The target is large ribosomal subunit protein eL18, from a Micrarchaeota archaeon.

Target sequence: MKKSKFRGPENAELKALVAMLEKTARKSHSGVWATVAEFLQKPARVKKNKAVNLYKLEKIAKDGDTIVVPSVLLGVGELKKKITVAAFKASKSAREKLGKNLISVREMAEKNPEGKKVRIILG

Starting nanobody, numbered sequentially along the chain: QVQLVESGGGLVQVGGSLRLSCVVSGSISFIGLVGWYRQAPGKRREMVADIVGSGSTSYAGSVKGRFTISRDNAKKTSYLQMNNVKPEDTGVYYCRLMQLSSYWGQGTQVTVSS

Predicted starting complex, target first:
Amino acid sequence: MKKSKFRGPENAELKALVAMLEKTARKSHSGVWATVAEFLQKPARVKKNKAVNLYKLEKIAKDGDTIVVPSVLLGVGELKKKITVAAFKASKSAREKLGKNLISVREMAEKNPEGKKVRIILG
Amino acid sequence: QVQLVESGGGLVQVGGSLRLSCVVSGSISFIGLVGWYRQAPGKRREMVADIVGSGSTSYAGSVKGRFTISRDNAKKTSYLQMNNVKPEDTGVYYCRLMQLSSYWGQGTQVTVSS
């Protein structure tokens, strides 16, 4: 048997985030956060295979966009557009390059429980 | 294009059972908040049950303990098992998939007779 073992604190944090997003989706009648929650539950291999680099965001985003990357956010490329990005998992490089423009998925869902104008981006 | 197609509706006697199915087709992942709604004549469409990716479910009080929602992701199908049906369960039943947008089926009639 091959089992996907998550480390304790990270697995617990992910489970709590998923539960919060699912609750938010029900309360706000919003599919966005239910969709994000379901992507987050996919195996790490699947999420890594759908990783998003900054150059992809630069290519497809418009200034003012609100974007969630439920897979993995990586830091290759530059991001000059003024956007807000949420990711659960982000490389050190991505975090450094985005700075305050990178927020947690929890924070984005709390501020926008209906998920209005949120774009879900995968690699 | 996304399509949701319900099946399994029909006539059922009070106290009986019926299983509704909803197949999702098209170029979209079967992911998000999956639900069943119903509309009786002269009434608003109301939520009956929903299920999220974790398998967590929610039910309207009027059906709790009698109906069970489930989903089969491999078949892109949701199910509503209706047990111990009552006359007030009569109506058109709609499946719904909520992602960025909401997608609705066209509905299947359930009629509970004595």

Every structure and outcome here is a computer prediction, untested by experiment.

Q: Does mutating the binder's S to I at position 56 and T to V at position 57 damage the interface?

A: Yes, predicted binding suffers badly. In CDR2, S56 hydrogen-bonds to target R26, which T57 grazes. Both mutations remove hydroxyls beside that arginine, but the variant has no reliable placement to show which matters.

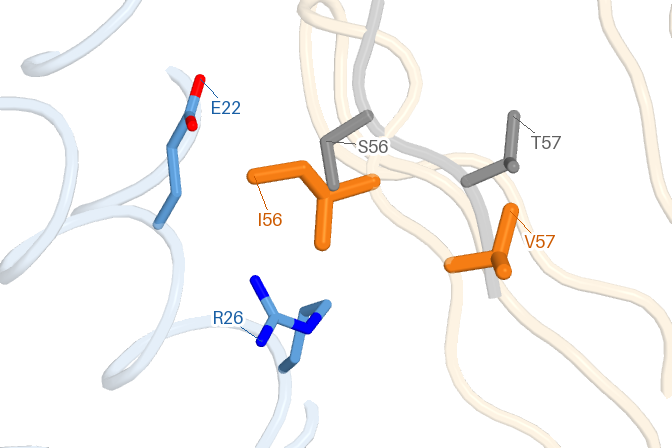
Positions 56 and 57 near target E22 and R26, with old side chains gray, new ones orange and target residues blue. Here and below, any dashes link polar atoms that lie close in one sampled model; the text counts only contacts that most of the models share.

Q: Say we change G to N at position 32 and S to T at position 56. Gain, loss, or no real change?

A: A large predicted loss, with no convincing binding arrangement. In CDR1, G32 hydrogen-bonds through its backbone to target E38. A side chain might crowd that approach, though T56 could also be responsible.

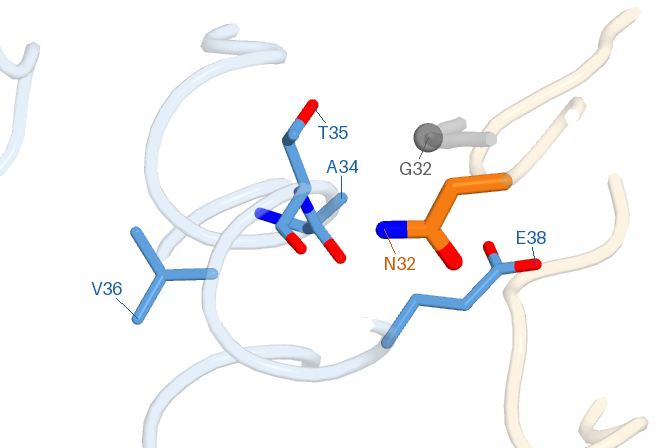
G to N at position 32, overlaid on the earlier pose near target A34, T35 and E38.

Q: Is binding preserved, improved, or reduced by G to V at position 53 and Q to K at position 99?

A: Sharply reduced, in the prediction. G53 skims target E22, E38 and Q41, while Q99 in CDR3 shares a backbone hydrogen bond with target V32. The variant cannot be placed reliably, leaving the cause unclear.

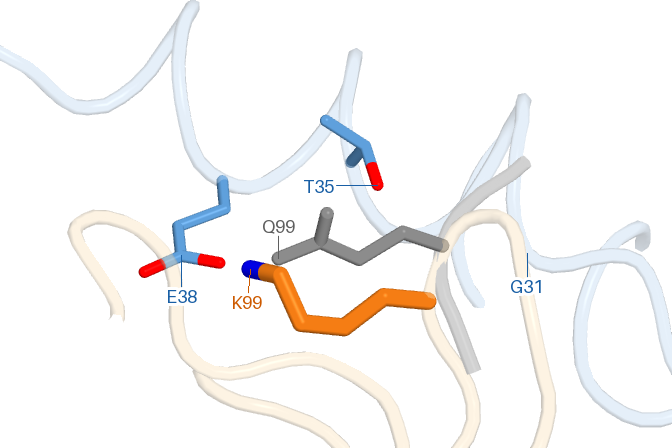
Q to K at position 99, near target G31, T35 and E38.

Q: Does L to F at position 100 hurt the interface?

A: Yes, modelled binding falls steeply. L100 rests against target I120, whereas the ring only brushes target T35. CDR2 also loses bonds, including D50's salt bridge to target R26, suggesting that the bulkier residue unsettles this pose.

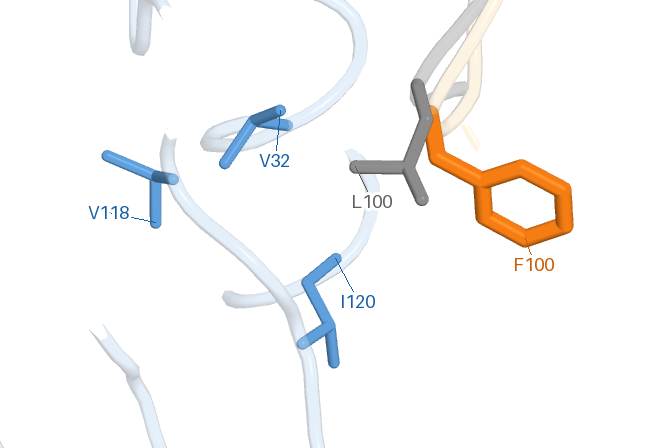
L to F at position 100, near target V32, V118 and I120.

Q: What about G to H at position 53 with S to N at position 54: gain, loss, or neither?

A: A heavy predicted loss, without a dependable pose. S54 hydrogen-bonds to target E22 through both backbone and side chain. Enlarging it and its neighbor may spoil that fit.

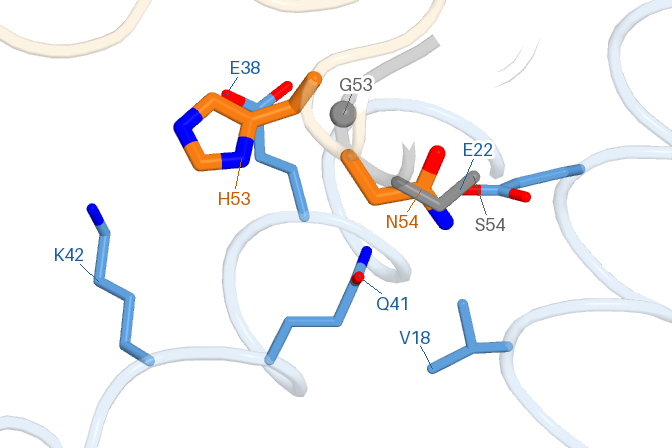
The mutations at 53 and 54, overlaid on the earlier pose near target E22, E38 and Q41.

Q: How does binding fare after G to T at position 32 and M to R at position 98?

A: It is predicted to be much reduced. T32 touches target A34, T35 and E38, without glycine's hydrogen bond. R98 bonds to the backbone of target S28, where methionine made only glancing contacts nearby. However, the binder shifts and its I31 leaves target E38 and F39, which may outweigh the additions.

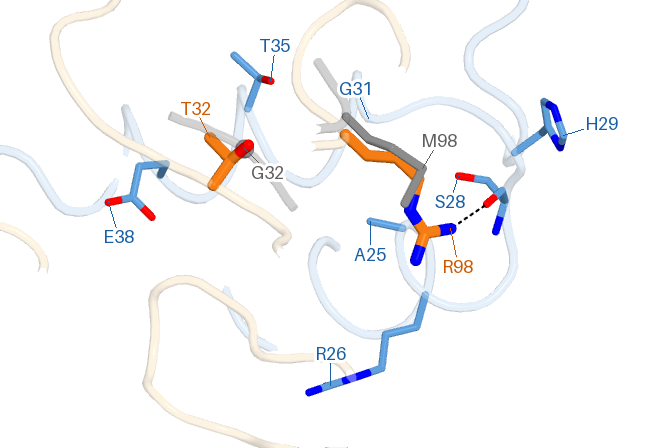
The mutations at 32 and 98, near target S28, H29, T35 and E38.

Q: Would F to L at position 30 damage the interface?

A: No, it is predicted to help, and this becomes the current lead. Either residue only grazes target E38, but binder I31 now reaches target T35, binder L33 meets target R26, and framework N73 hydrogen-bonds to E38. The smaller side chain perhaps lets CDR1 settle better.

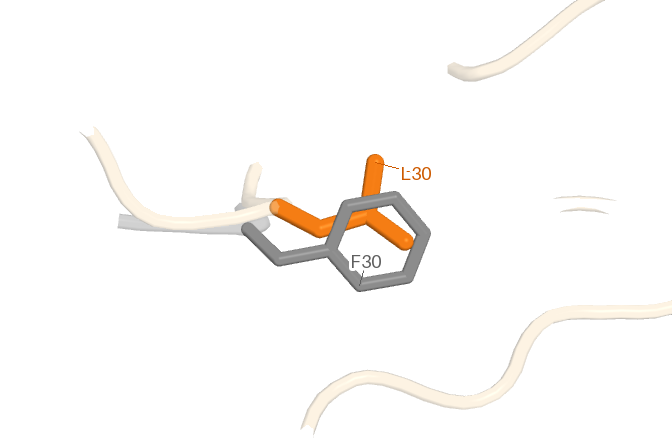
F to L at position 30, with no target residue close enough to draw.

Q: Say we put D to W at position 50 into the current lead. Gain, loss, or no real change?

A: A large computed loss, with no trustworthy pose. D50 forms a salt bridge with target R26. Tryptophan removes the charge and adds a big ring that may not fit.

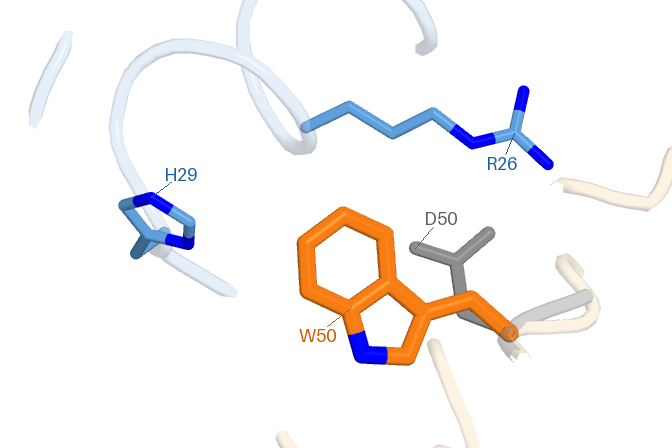
D to W at position 50, overlaid on the earlier pose near target R26 and H29.

Q: Is binding preserved, improved, or reduced by G to N at position 53 and L to F at position 100?

A: Preserved, as predicted, so the lead stays. Unlike glycine, N53 sits firmly against target E38 and Q41, hydrogen-bonding to the latter. F100 keeps leucine's contact with target I120 this time, so its effect seems to depend on the surrounding sequence.

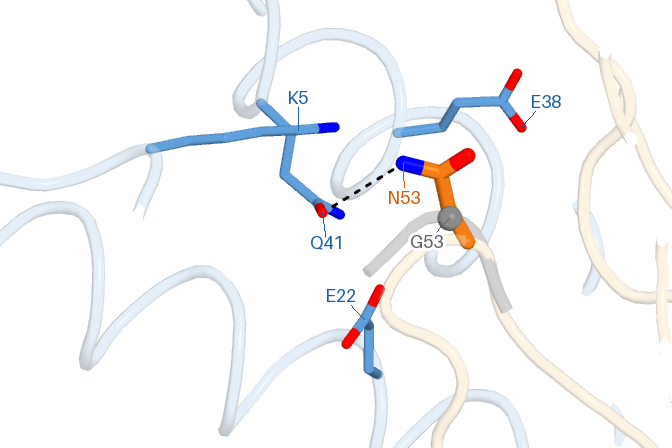
G to N at position 53 in the double mutant, near target E22, E38 and Q41.

Q: Does G to N at position 53 do any harm alone?

A: No, predicted binding holds, and the lead is unchanged. The amide again bonds to target Q41. Binder L30 gains target T35, E38 and F39, but I31 loses T35 and E38, and L33 loses target R26. These changes may cancel out.

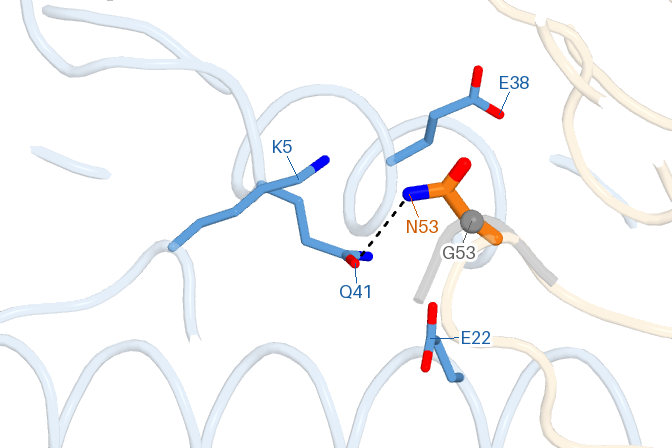
G to N at position 53 alone, near target E22, E38 and Q41.

Q: Suppose we try I to N at position 31 and G to Y at position 53. Gain, loss, or neither?

A: A steep predicted loss, and the placement becomes uncertain. I31 lies against target T35, E38 and F39. Asparagine may suit that partly greasy patch poorly, or tyrosine may be too large at 53.

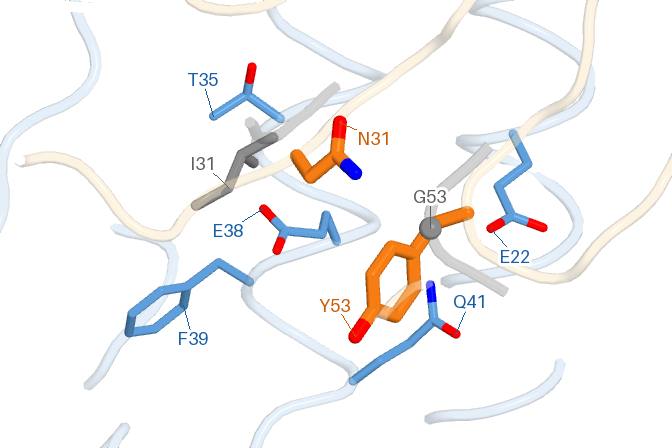
The mutations at 31 and 53, near target T35, E38, F39 and Q41.

Q: What happens to binding with V to I at position 52 and G to S at position 53?

A: It drops far in the model, which finds no credible pose. V52 nestles against target E22 and R26, possibly leaving little spare room, but the contacts do not explain why such small additions cost so much.

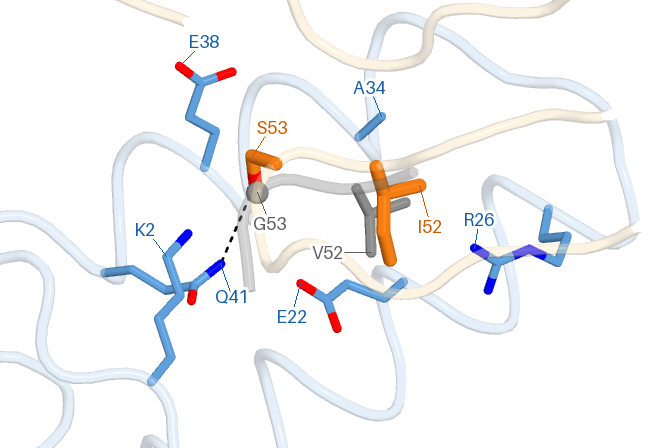
The mutations at 52 and 53, near target E22, R26, E38 and Q41.

Q: Do G to E at position 32 and M to L at position 98 damage the interface?

A: Yes, predicted binding suffers greatly, with no firm placement. M98 leans on target H29, and G32 bonds to target E38. Every replacement for G32 has fared badly, hinting at tight space, though none was tried alone.

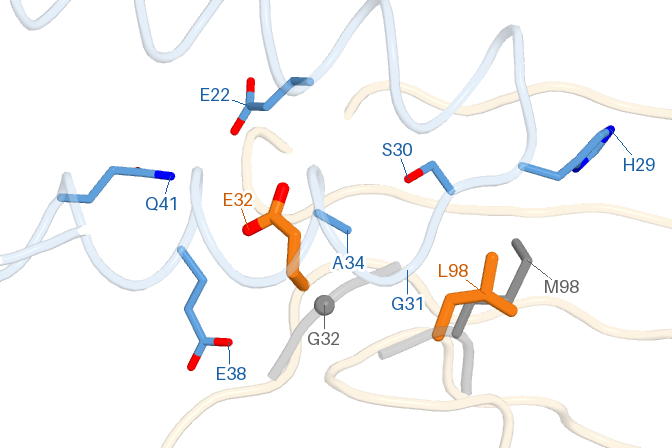
The mutations at 32 and 98, near target H29, G31 and E38.

Q: Say we introduce L to T at position 33. Gain, loss, or no real change?

A: A large predicted loss, leaving the pose unresolved. L33 lies against target R26. Shorter, polar threonine may fill that space poorly or support CDR1 less well.

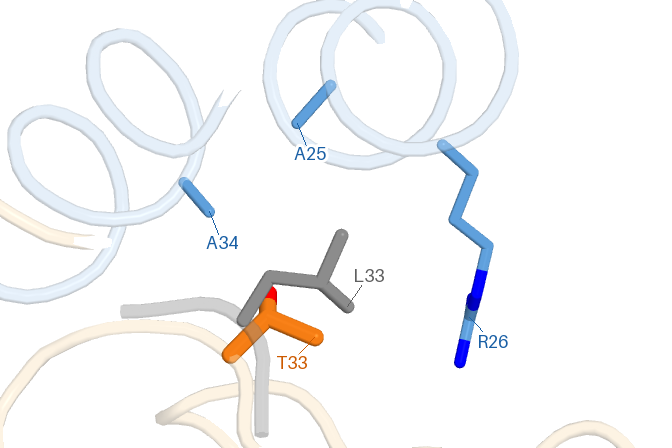
L to T at position 33, overlaid on the earlier pose near target A25, R26 and A34.

Q: Is binding preserved, improved, or reduced by I to L at position 31 and G to N at position 53?

A: Improved, in the prediction, making this the current lead. L31 gives up isoleucine's contacts with target T35, E38 and F39 to binder L30, and hydrogen-bonds through its backbone to E38. N53 bonds to target Q41. Since N53 alone was neutral, L31 appears to make the difference, at least alongside it.

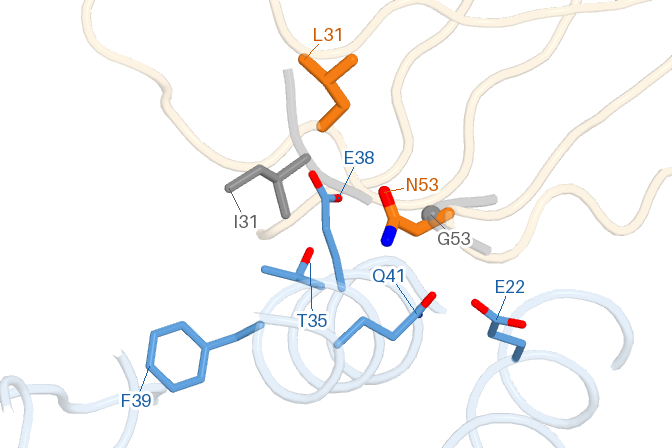
The mutations at 31 and 53, near target T35, E38, F39 and Q41.

Q: Would Q to N at position 99 and L to F at position 100 weaken the interface?

A: No, modelled binding benefits, and both carry forward into the current lead. N99 keeps contact with target T35 but drops the backbone bond to target V32. F100 spans target T35 and I120, where leucine reached only I120. Binder N53 gains a backbone bond to target E22, while D50 loses its salt bridge to target R26. The shorter N99 may accommodate the ring, but neither mutation is isolated here.

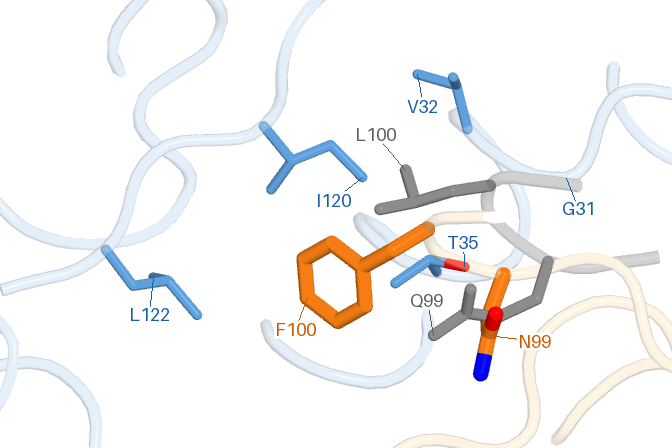
The mutations at 99 and 100, near target V32, T35 and I120.

Q: Say we change S to D at both positions 54 and 58. Gain, loss, or neither?

A: A large predicted loss. D54 replaces serine's hydrogen bonds to target E22 with a nearby like charge, probably causing repulsion. D58 bonds to target H29 instead of R26, and binder N53 loses its bonds to target E22 and Q41.

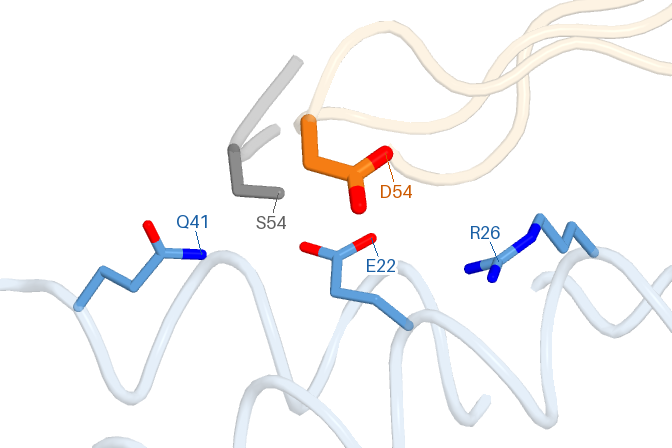
S to D at position 54, near target E22, R26 and Q41.

Q: How does binding respond to V to T at position 52 and M to Y at position 98?

A: Predicted binding is greatly reduced. T52 adds a hydrogen bond to target E22 but loses valine's contact with target R26. Y98 meets target H29 rather than G31, while binder L33 loses H29. D50's salt bridge returns, so added polar bonds apparently cannot offset the altered packing.

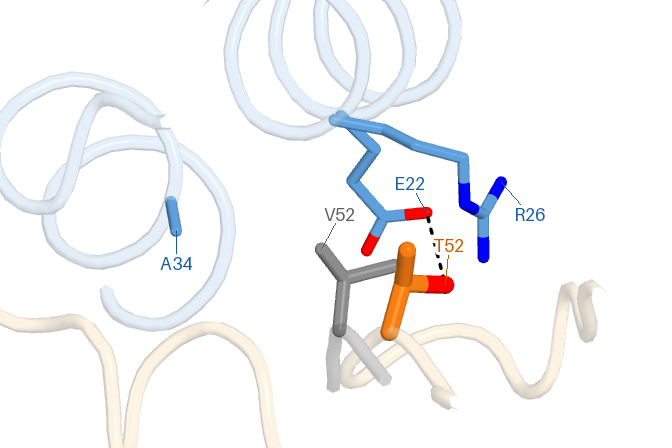
V to T at position 52, near target E22, R26 and A34.

Q: Does S to P at position 56 damage the interface?

A: No, binding is expected to hold, and the lead stays. Serine in the current lead simply rests against target R26, and proline does likewise, suggesting that the hydroxyl is dispensable here.

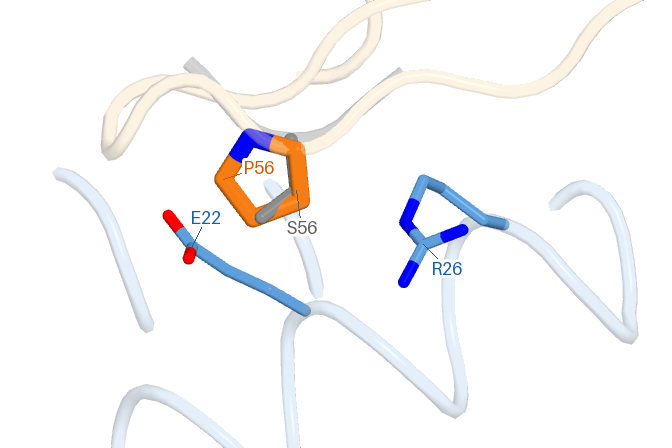
S to P at position 56, near target E22 and R26.

The best design is predicted to bind far better than the start, with a confidently modelled interface. It carries F to L at 30, I to L at 31, G to N at 53, Q to N at 99 and L to F at 100.

Final sequence: QVQLVESGGGLVQVGGSLRLSCVVSGSISLLGLVGWYRQAPGKRREMVADIVNSGSTSYAGSVKGRFTISRDNAKKTSYLQMNNVKPEDTGVYYCRLMNFSSYWGQGTQVTVSS

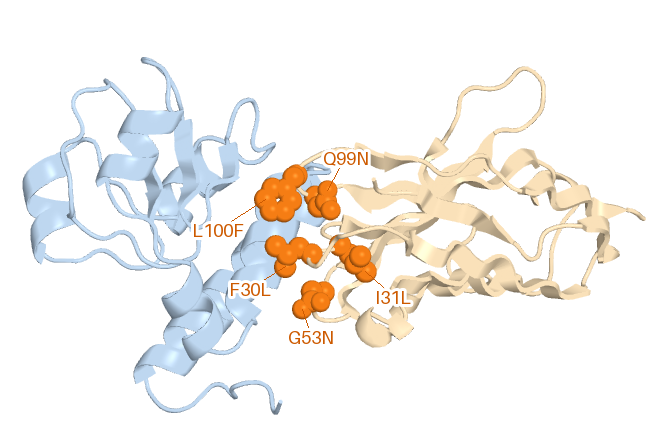
The final complex, with the target pale blue, the binder pale orange and mutated side chains as orange spheres.

The predictions favor a binder that surrounds target E38, using backbone hydrogen bonds from L31 and G32 and a salt bridge from framework R71. They favor leucine at 30 against target T35 and F39, and at 33 against target H29. In CDR2, compact, uncharged residues suit the site: V52 against target E22 and R26, N53 bonding to Q41, S54 to E22, and T57 and S58 to R26. In CDR3, M98 meets target G31, and N99 with F100 covers target T35 and I120.

The predictions discourage tryptophan at 50, threonine at 33, and phenylalanine at 100 in the otherwise unchanged starting design. Less certainly, because the mutations came in pairs, they argue against any side chain at 32, rings at 53, acid at 54, and replacing V52 or M98.